A nanobody against the Treponema ribonuclease VapC

The target was the ribonuclease VapC from Treponema, with this sequence: MGTFLMLYLCDTCILIDYLRGKLEAQQKLQQDREQGLGMSSVTYMELMVGALNKREAGIIKKAFSDFEIVEISETISIKAKHLIEKYTKSHGLLIPDALIASTALELGLPLYTTNIKDFRFITDLILA

The starting nanobody, numbered sequentially along its chain, was: EVQLVESGGGLVQAGGSLRLSCVASGISANLLFIAWYRQPPGNERDWVATIFSGEPDYADSVKGRFTVSRDNAKNTLYLQMNSLEPEDTATYYCWDVIEQIWGQGTLVTVSS

Folding the sequences together gives this model.
């Protein structure tokens, strides 16, 4: 029912590129955001950790206030454990990426990222 | 209402230098999320440089030649352009990433 409210999930690198004003991220997100975009709570936390101070964090929070922030559910956590078991030794899959990919998989959403190499090996994950 | 005003453009010979300024004004004005862009004649606007969270980032074509900096007391972003090439000829713009607002632009012409 609610899965069609989000067009795709954004990885952290995309939102940072957007904040830097990079052309591709700016154009794509501005084109698509009225259709509903989301991010994992992992991505949200990474943005807050990366902010220089509380003022910067507040501006970032407001800038993406129209994005859905998807929490880490029990099923997402279980999927992330399985992805790590499967891919961490073969492809170097890291915990943040496993949680982000599991969020996209659980919701049946494409993941928008510039880090294609970090995700393309994950079975059933669609990259936007 | 944010306003961005660029200045410092002009005619310069290849190998020369120019310093561009971008002054932000208005109630919501800030320099934290303002990027430099340029539009070469007959082409689309391209990202040039940003200073984000104190860390500068540059397009590959300008790395080592251009330096972005800011003066928060004057609410001004700078673009120092050195070793200019004819391919750097463009109208240079500031872009407020948050408010989605362009400045009016300042023309830089680099002659051979």
């Amino acid at each position: 029912m609610g899965t069609f409210l989000m067009l795709y999930l954004c990885d952290t690198c995309i939102l940072i590129d957007y904040l830097r004003g990079k052309l591709e991220a700016q154009q794509k997100l501005q084109q698509d955001r009225e259709q509903g975009l989301g991010m994992s709570s992992v991505t949200y936390m990474e943005l807050m950790v990366g902010a220089l101070n509380k003022r910067e964090a507040g501006i970032i929070k407001k800038a993406f206030s129209d994005f859905e922030i998807v929490e880490i559910s029990e099923t997402i956590s279980i999927k992330a454990k399985h992805l790590i078991e499967k891919y961490t030794k073969s492809h170097g899959l890291l915990i943040p990426d496993a949680l982000i990919a599991s969020t996209a998989l659980e919701l049946g959403l494409p993941l928008y990222t510039t880090n294609i190499k970090d995700f393309r090996f994950i079975t059933d994950l669609i990259l936007a | 209402e944010v306003q961005l005003v660029e200045s410092g453009g002009g005619l310069v010979q290849a190998g020369g230098s120019l310093r561009l300024s971008c002054v932000a004004s208005g109630i919501s004005a800030n320099l934290l999320f303002i990027a430099w862009y340029r539009q070469p004649p007959g082409n689309e606007r391209d990202w040039v440089a940003t200073i984000f969270s104190g860390e500068p980032d540059y397009a590959d074509s300008v790395k080592g030649r251009f330096t972005v900096s800011r003066d928060n007391a004057k609410n001004t972003l700078y673009l120092q352009m050195n070793s200019l090439e004819p391919e750097d000829t463009a109208t240079y713009y500031c872009w407020d990433v948050i408010e989605q607002i362009w400045g009016q632009g300042t023309l830089v012409t680099v002659s051979s």

All structures here were computed, and every statement about binding rests on a prediction for the interface, not on a measurement.

The first mutant carried I98T in CDR3, where the isoleucine lay against the target's I59. It ranked worse, and the starting sequence remained the working design. The threonine still reached I59, but its smaller, more polar side chain probably made a poorer partner for that hydrocarbon.

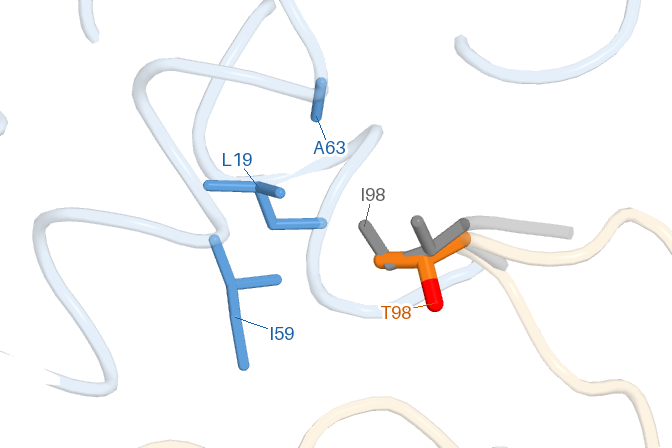
I98T is shown near the target's L19, I59 and A63, with the old side chain gray, the new one orange and target residues blue. These views use one predicted model apiece and draw its polar contacts as dashes; the discussion ignores those that don't recur across predictions.

Next came S53R+E55R+V97L. In CDR2, S53 had hydrogen-bonded to the target's E56 and E55 had no steady partner, while V97 in CDR3 rested on the target's Y18 and L19. Predicted binding was far weaker, and the mutant could not be placed reliably on the target. All three side chains grew, so crowding was plausible, but no single mutation could be blamed.

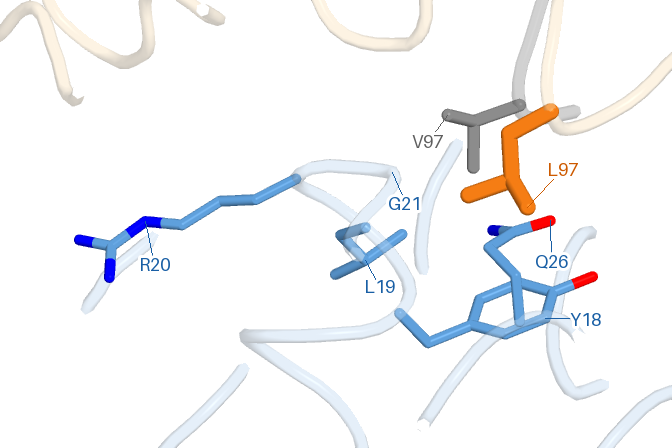
V97L is laid onto the earlier design's pose, beside the target's Y18, L19, R20, G21 and Q26.

L32F enlarged a CDR1 residue that had only grazed the target's R55, E56 and I59. The ranking hardly moved, so the leucine stayed. The ring made fuller contact with those residues, but the binder's framework Y37 lost its contacts with the target's G21 and L23, including a backbone hydrogen bond to L23. The gain and loss may have canceled.

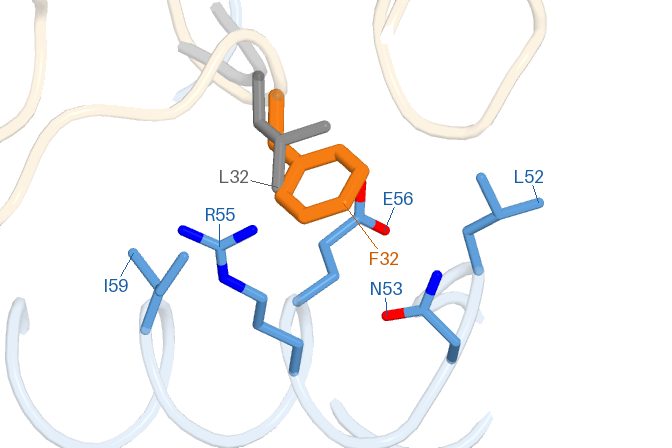
L32F is shown with the target's L52, N53, R55, E56 and I59.

A29P+N30M+F33E changed more of CDR1. A29 had no regular partner and N30 brushed the target's R55, whereas F33 sat against the target's L19, E56, I59 and I60. This mutant ranked far worse and had no dependable binding position. A negative charge among hydrophobic residues and beside E56 was a likely liability, though the proline could also have altered the loop.

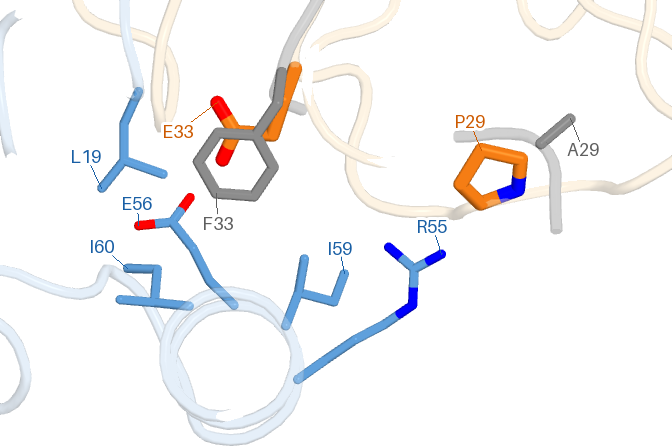
F33E and A29P are laid onto the earlier design's pose, near the target's L19, R55, E56, I59 and I60.

In N30L+F33Y+I34V, the ring facing that same patch gained a hydroxyl. The other mutations replaced N30, with its faint touch on the target's R55, and I34, which made no steady contact. The combination was predicted to be very harmful, leaving the binder's position uncertain. The patch may have had no room or partner for a hydroxyl, although the accompanying mutations could have contributed.

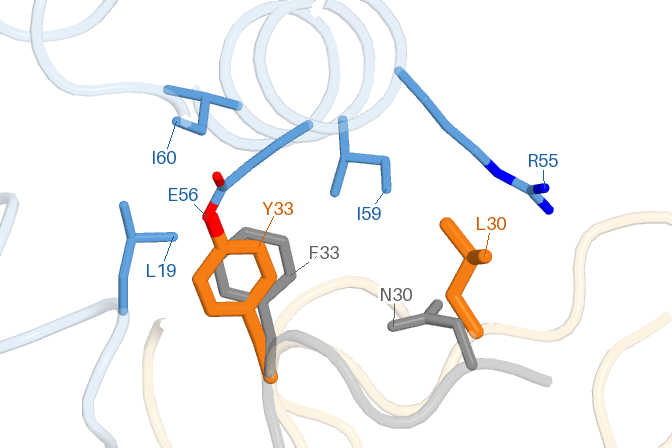
F33Y and N30L are shown with the target's L19, R55, E56, I59 and I60.

F33K+G54W+D57W put a lysine at the ring's site and two tryptophans in CDR2. G54 had skimmed the target's L52, and D57 had formed salt bridges with the target's R20 and K22. The mutant ranked far below the working design, with no clear docking arrangement. Losing the ring, losing the acidic partner for the basic residues and adding so much bulk were all possible causes.

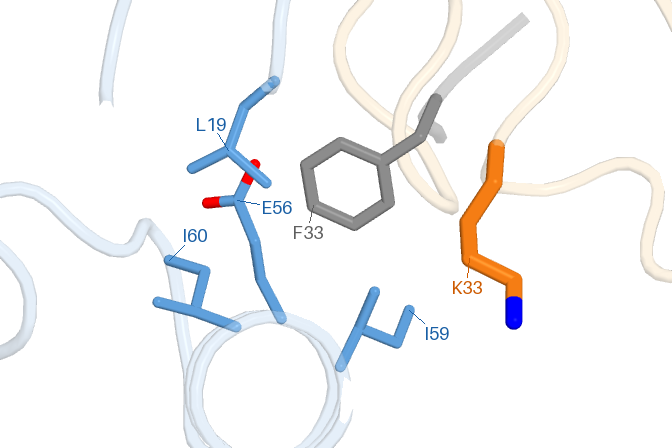
F33K is shown among the target's L19, E56, I59 and I60.

L32S+F33L+F52V shrank three side chains: the lightly engaged L32, F33 on its hydrophobic patch, and F52 in CDR2, which leaned on the target's L19 and R20. Predicted binding fell sharply, and the model found no convincing complex. Leucine and valine kept the hydrophobic character of the rings but probably covered too little of the surface around L19.

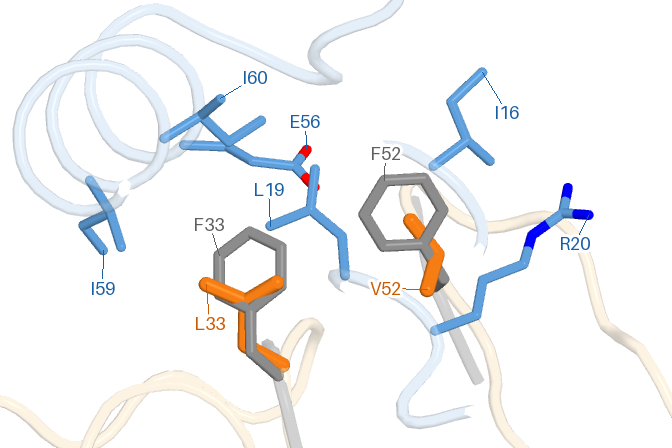
F33L and F52V are shown with the target's I16, L19, R20, E56, I59 and I60.

F33Y+V97L paired two mutations already seen in other company. Both original residues touched the target's L19, with F33 also meeting E56, I59 and I60, and V97 meeting Y18. The pair ranked far worse and gave no trustworthy placement. Such modest additions of bulk pointed to a tight fit around L19, without showing which one mattered.

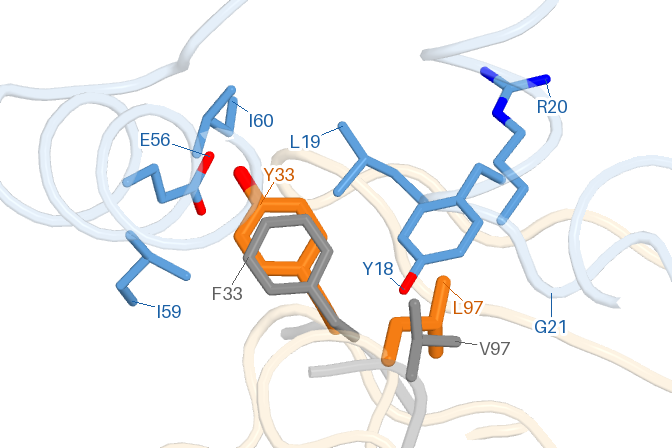
F33Y and V97L are shown with the target's Y18, L19, R20, G21, E56, I59 and I60.

N30Q lengthened the CDR1 amide that just reached the target's R55. It was predicted to be harmless but no real help, and was not kept. The glutamine hydrogen-bonded to R55 and lay against both R55 and I59. Elsewhere, the binder's F52 reached the target's I16 and S53 bonded to the backbone of the target's G50, while the binder's Q100 lost its hydrogen bond to the target's Y18. A richer set of contacts did not translate into a better ranking.

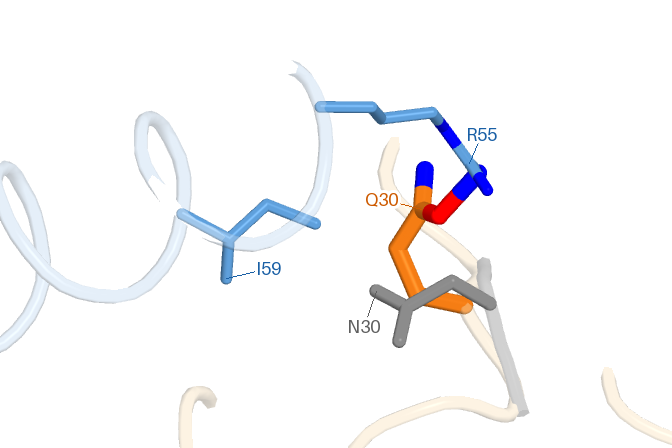
N30Q is shown beside the target's R55 and I59.

F52Y added a hydroxyl to the CDR2 ring resting on the target's L19 and R20. This mutant ranked better and became the working design. The tyrosine kept those contacts and extended to the target's I16, while S53 gained the bond to the target's G50 backbone and Q100 lost its bond to Y18. A longer ring may have filled the site more completely. However, the same shifts had accompanied N30Q without benefit, so the contacts did not fully explain the gain.

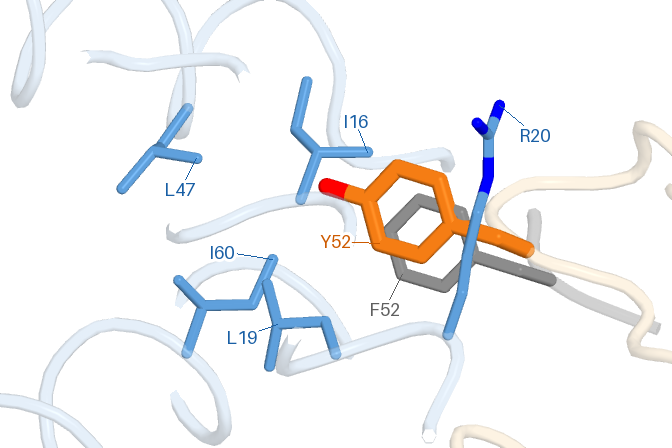
F52Y is shown with the target's I16, L19, R20, L47 and I60.

F33H, made on the new working design, changed only the ring that met the target's L19, E56, I59 and I60. Predicted binding was much weaker. Histidine kept L19 and E56 and even hydrogen-bonded to E56, but it no longer touched either isoleucine. In CDR3, W95 also lost its hydrogen bond to the target's Q26, and Q100 came away from the target's Q30. This isolated mutation suggested that hydrophobic coverage here was worth more than a polar bond, consistent with the earlier losses whenever F33 was replaced.

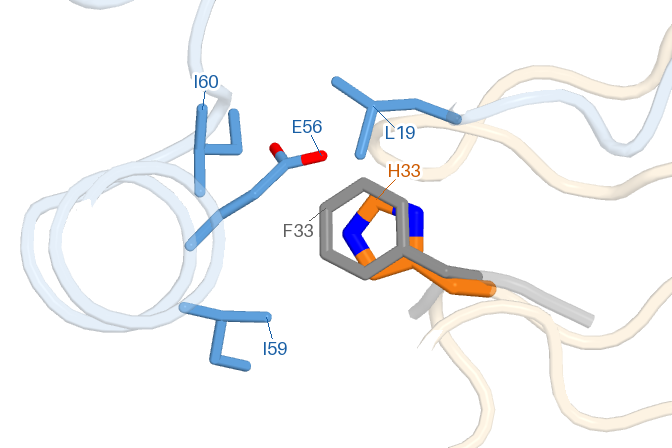
F33H is shown among the target's L19, E56, I59 and I60.

L32K+A35Q introduced two long polar side chains in CDR1. L32 by now lay against the target's R55, and A35 made slight contact with the target's R20 and G21. The mutant ranked far worse, and its position on the target was unresolved. The lysine might have been repelled by R55, or the glutamine might have been too large for the space next to G21.

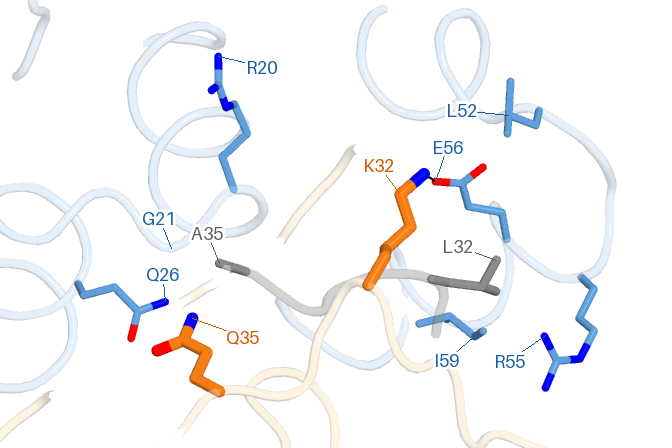
L32K and A35Q are shown with the target's R20, G21, Q26, L52, R55, E56 and I59.

L31V+S53G+V97T touched all three loops. L31 had no steady partner, S53 hydrogen-bonded to the target's E56 and G50 backbone, and V97 rested on the target's Y18 and L19. Predicted binding was stronger, and all three mutations entered the working design. V31 stayed out of contact, and G53 gave up the serine's bonds, only brushing the target. T97 hydrogen-bonded to the backbone of the target's L19, nestled against L19 and G21, and bonded to the target's Q26 through its own backbone. The binder's framework R70 gained a salt bridge with the target's E56, Y52 reached the target's I60, and I98 shifted from the target's I59 to A63. A hydroxyl that satisfied the target's backbone without extra bulk was an attractive explanation, though the three mutations shared the credit.

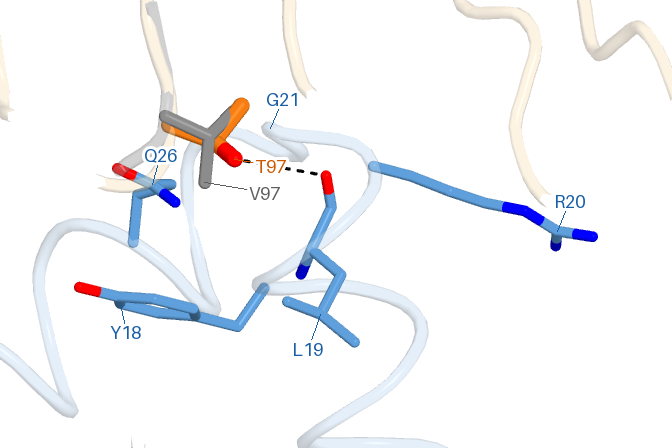
V97T is shown with the target's Y18, L19, R20, G21 and Q26.

T97I then replaced that threonine, with its bonds to the target's L19 and Q26, by a larger hydrocarbon. It was predicted to be very harmful. Isoleucine touched the target's Y18, L19, R20 and G21 but made neither hydrogen bond. The binder's W95 lost its close fit against the target's Q26, L32 left E56, and I98 moved back from A63 to I59. Together with the V97L mutants, this suggested that position 97 needed to stay small and benefited from a hydroxyl.

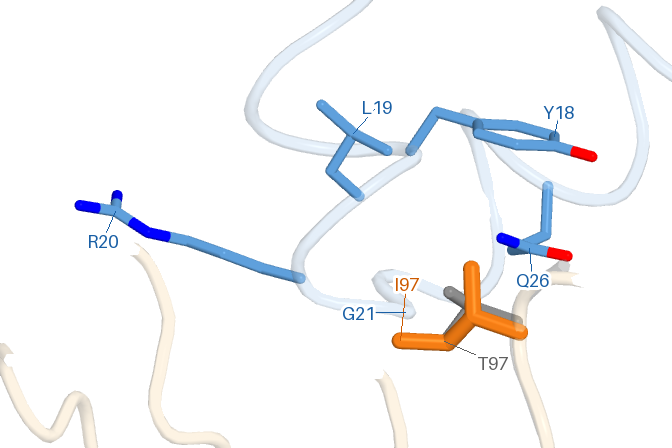
T97I is shown with the target's Y18, L19, R20, G21 and Q26.

S28G+V31L+L32A returned to CDR1, where S28 grazed the target's R55, V31 had no steady contact, and L32 lay against the target's R55 and E56. The mutant ranked about level with the working design and was set aside. Positions 28 and 31 were out of contact, and A32 kept only E56. The binder's N30 and I98 picked up the target's I59, and Y52 gained a backbone bond to the target's R20 but lost I16. The R70 salt bridge also disappeared. This stretch of CDR1 seemed tolerant, and neither V31 nor that bridge appeared essential.

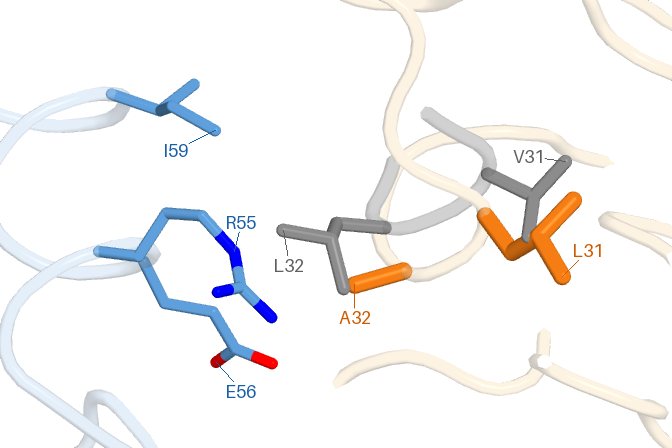
L32A and V31L are shown near the target's R55, E56 and I59.

In T50I+D57A+I98V, the CDR2 residue T50 had touched the target's R20 and bonded to its backbone, D57 had paired with the target's R20 and K22, and I98 had met the target's A63. The ranking dropped steeply. I50 still touched R20 but made no hydrogen bond, and A57 had no steady partner. V98 reached both I59 and A63, the binder's L32 reached I59, and its E99 gained a salt bridge with the target's K62, while Y52 lost I60. Stripping polar partners from the R20 to K22 stretch probably outweighed the gains.

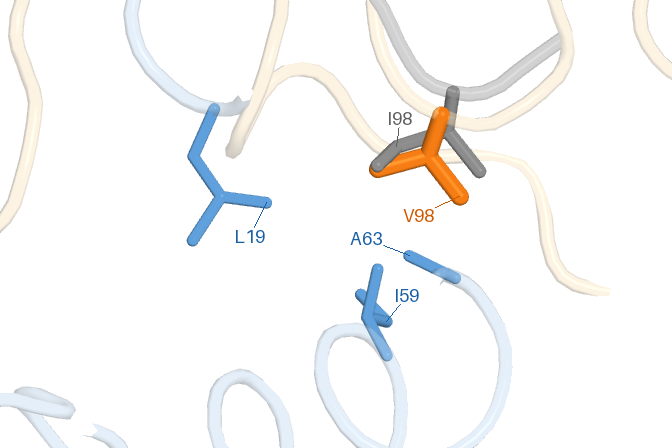
I98V is shown with the target's L19, I59 and A63.

T50N+I98T again altered the threonine bonded to the target's R20 backbone and the isoleucine against the target's A63. This pair was predicted to be helpful and was carried forward. N50 lay against R20 and hydrogen-bonded to its side chain, and T98 touched both I59 and A63. The binder's E55 gained a backbone bond to R20, and its framework W47 settled against the target's G21. D57 lost its salt bridge to R20, and Y52 lost I60. Since I98T alone had ranked worse at the start, either T50N supplied the gain or the intervening mutations had made threonine a better fit.

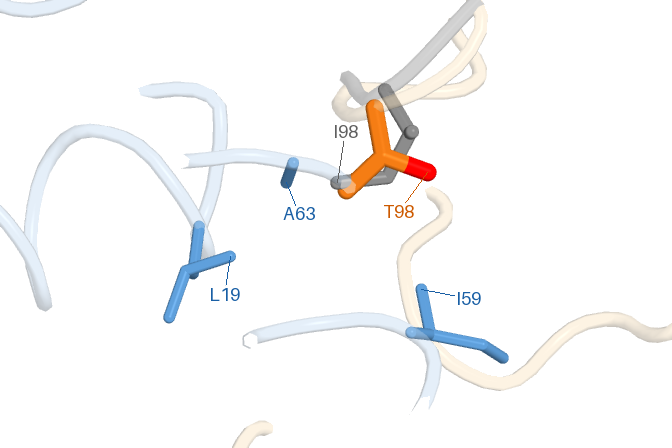
I98T is shown with the target's L19, I59 and A63.

I51V+G53V changed two CDR2 residues with only glancing contacts, I51 with the target's R20 and G53 with the target's G50 and L52. Predicted binding was far weaker, with no reliable placement, and the mutations were dropped. Serine and glycine had both fitted at position 53, so a branched valine may have crowded the target or strained the turn, although I51V could also have disturbed the loop's support.

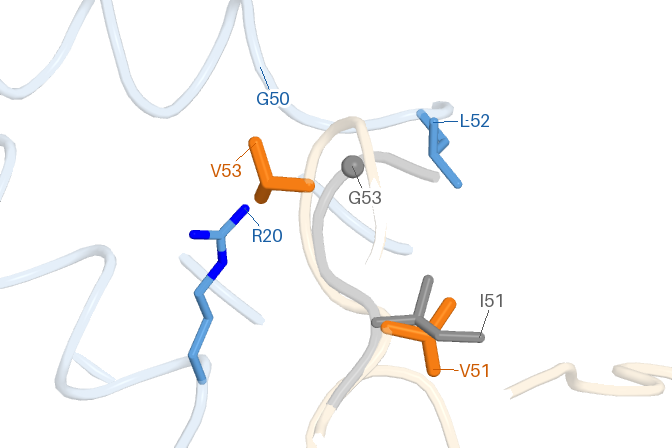
G53V and I51V are shown near the target's R20, G50 and L52.

The best design overall carried L31V+T50N+F52Y+S53G+V97T+I98T. It ranked far better than the start and had a confidently predicted interface. Its sequence was: EVQLVESGGGLVQAGGSLRLSCVASGISANVLFIAWYRQPPGNERDWVANIYGGEPDYADSVKGRFTVSRDNAKNTLYLQMNSLEPEDTATYYCWDTTEQIWGQGTLVTVSS

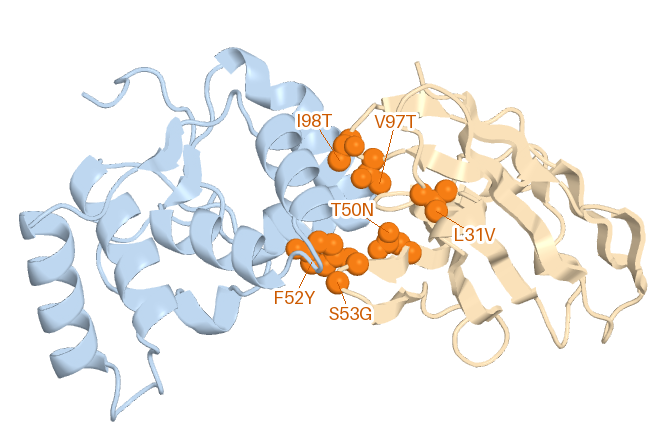
The whole final complex is shown with the target pale blue, the binder pale orange and the side chains that differ from the start as orange spheres.

The predictions favored a binder that fitted closely around the target's L19 and gave polar partners to the residues following it. They favored phenylalanine at binder position 33, covering the target's L19, I59 and I60, and tyrosine at 52, across I16, L19 and R20. At 97 they favored a small threonine bonded to the L19 backbone. Around the target's R20 and K22, the preferred set was a polar residue at 50, asparagine in the best design, and aspartate at 57. The binder's Y37 and W47 bonded to the target backbone between R20 and L23, and its W95 and Q100 engaged the target's Y18, Q26 and Q30. These four were never mutated, so their importance was inferred from contacts alone.

The predictions disfavored replacing F33, enlarging position 97, or making 50 and 57 nonpolar together. With less certainty, because the mutations came in groups, they also disfavored bulk at 35, 53 or 54 and a positive charge at 32. The preference at 98 remained unsettled, and extra contacts from CDR1 to the target's R55 brought no predicted benefit.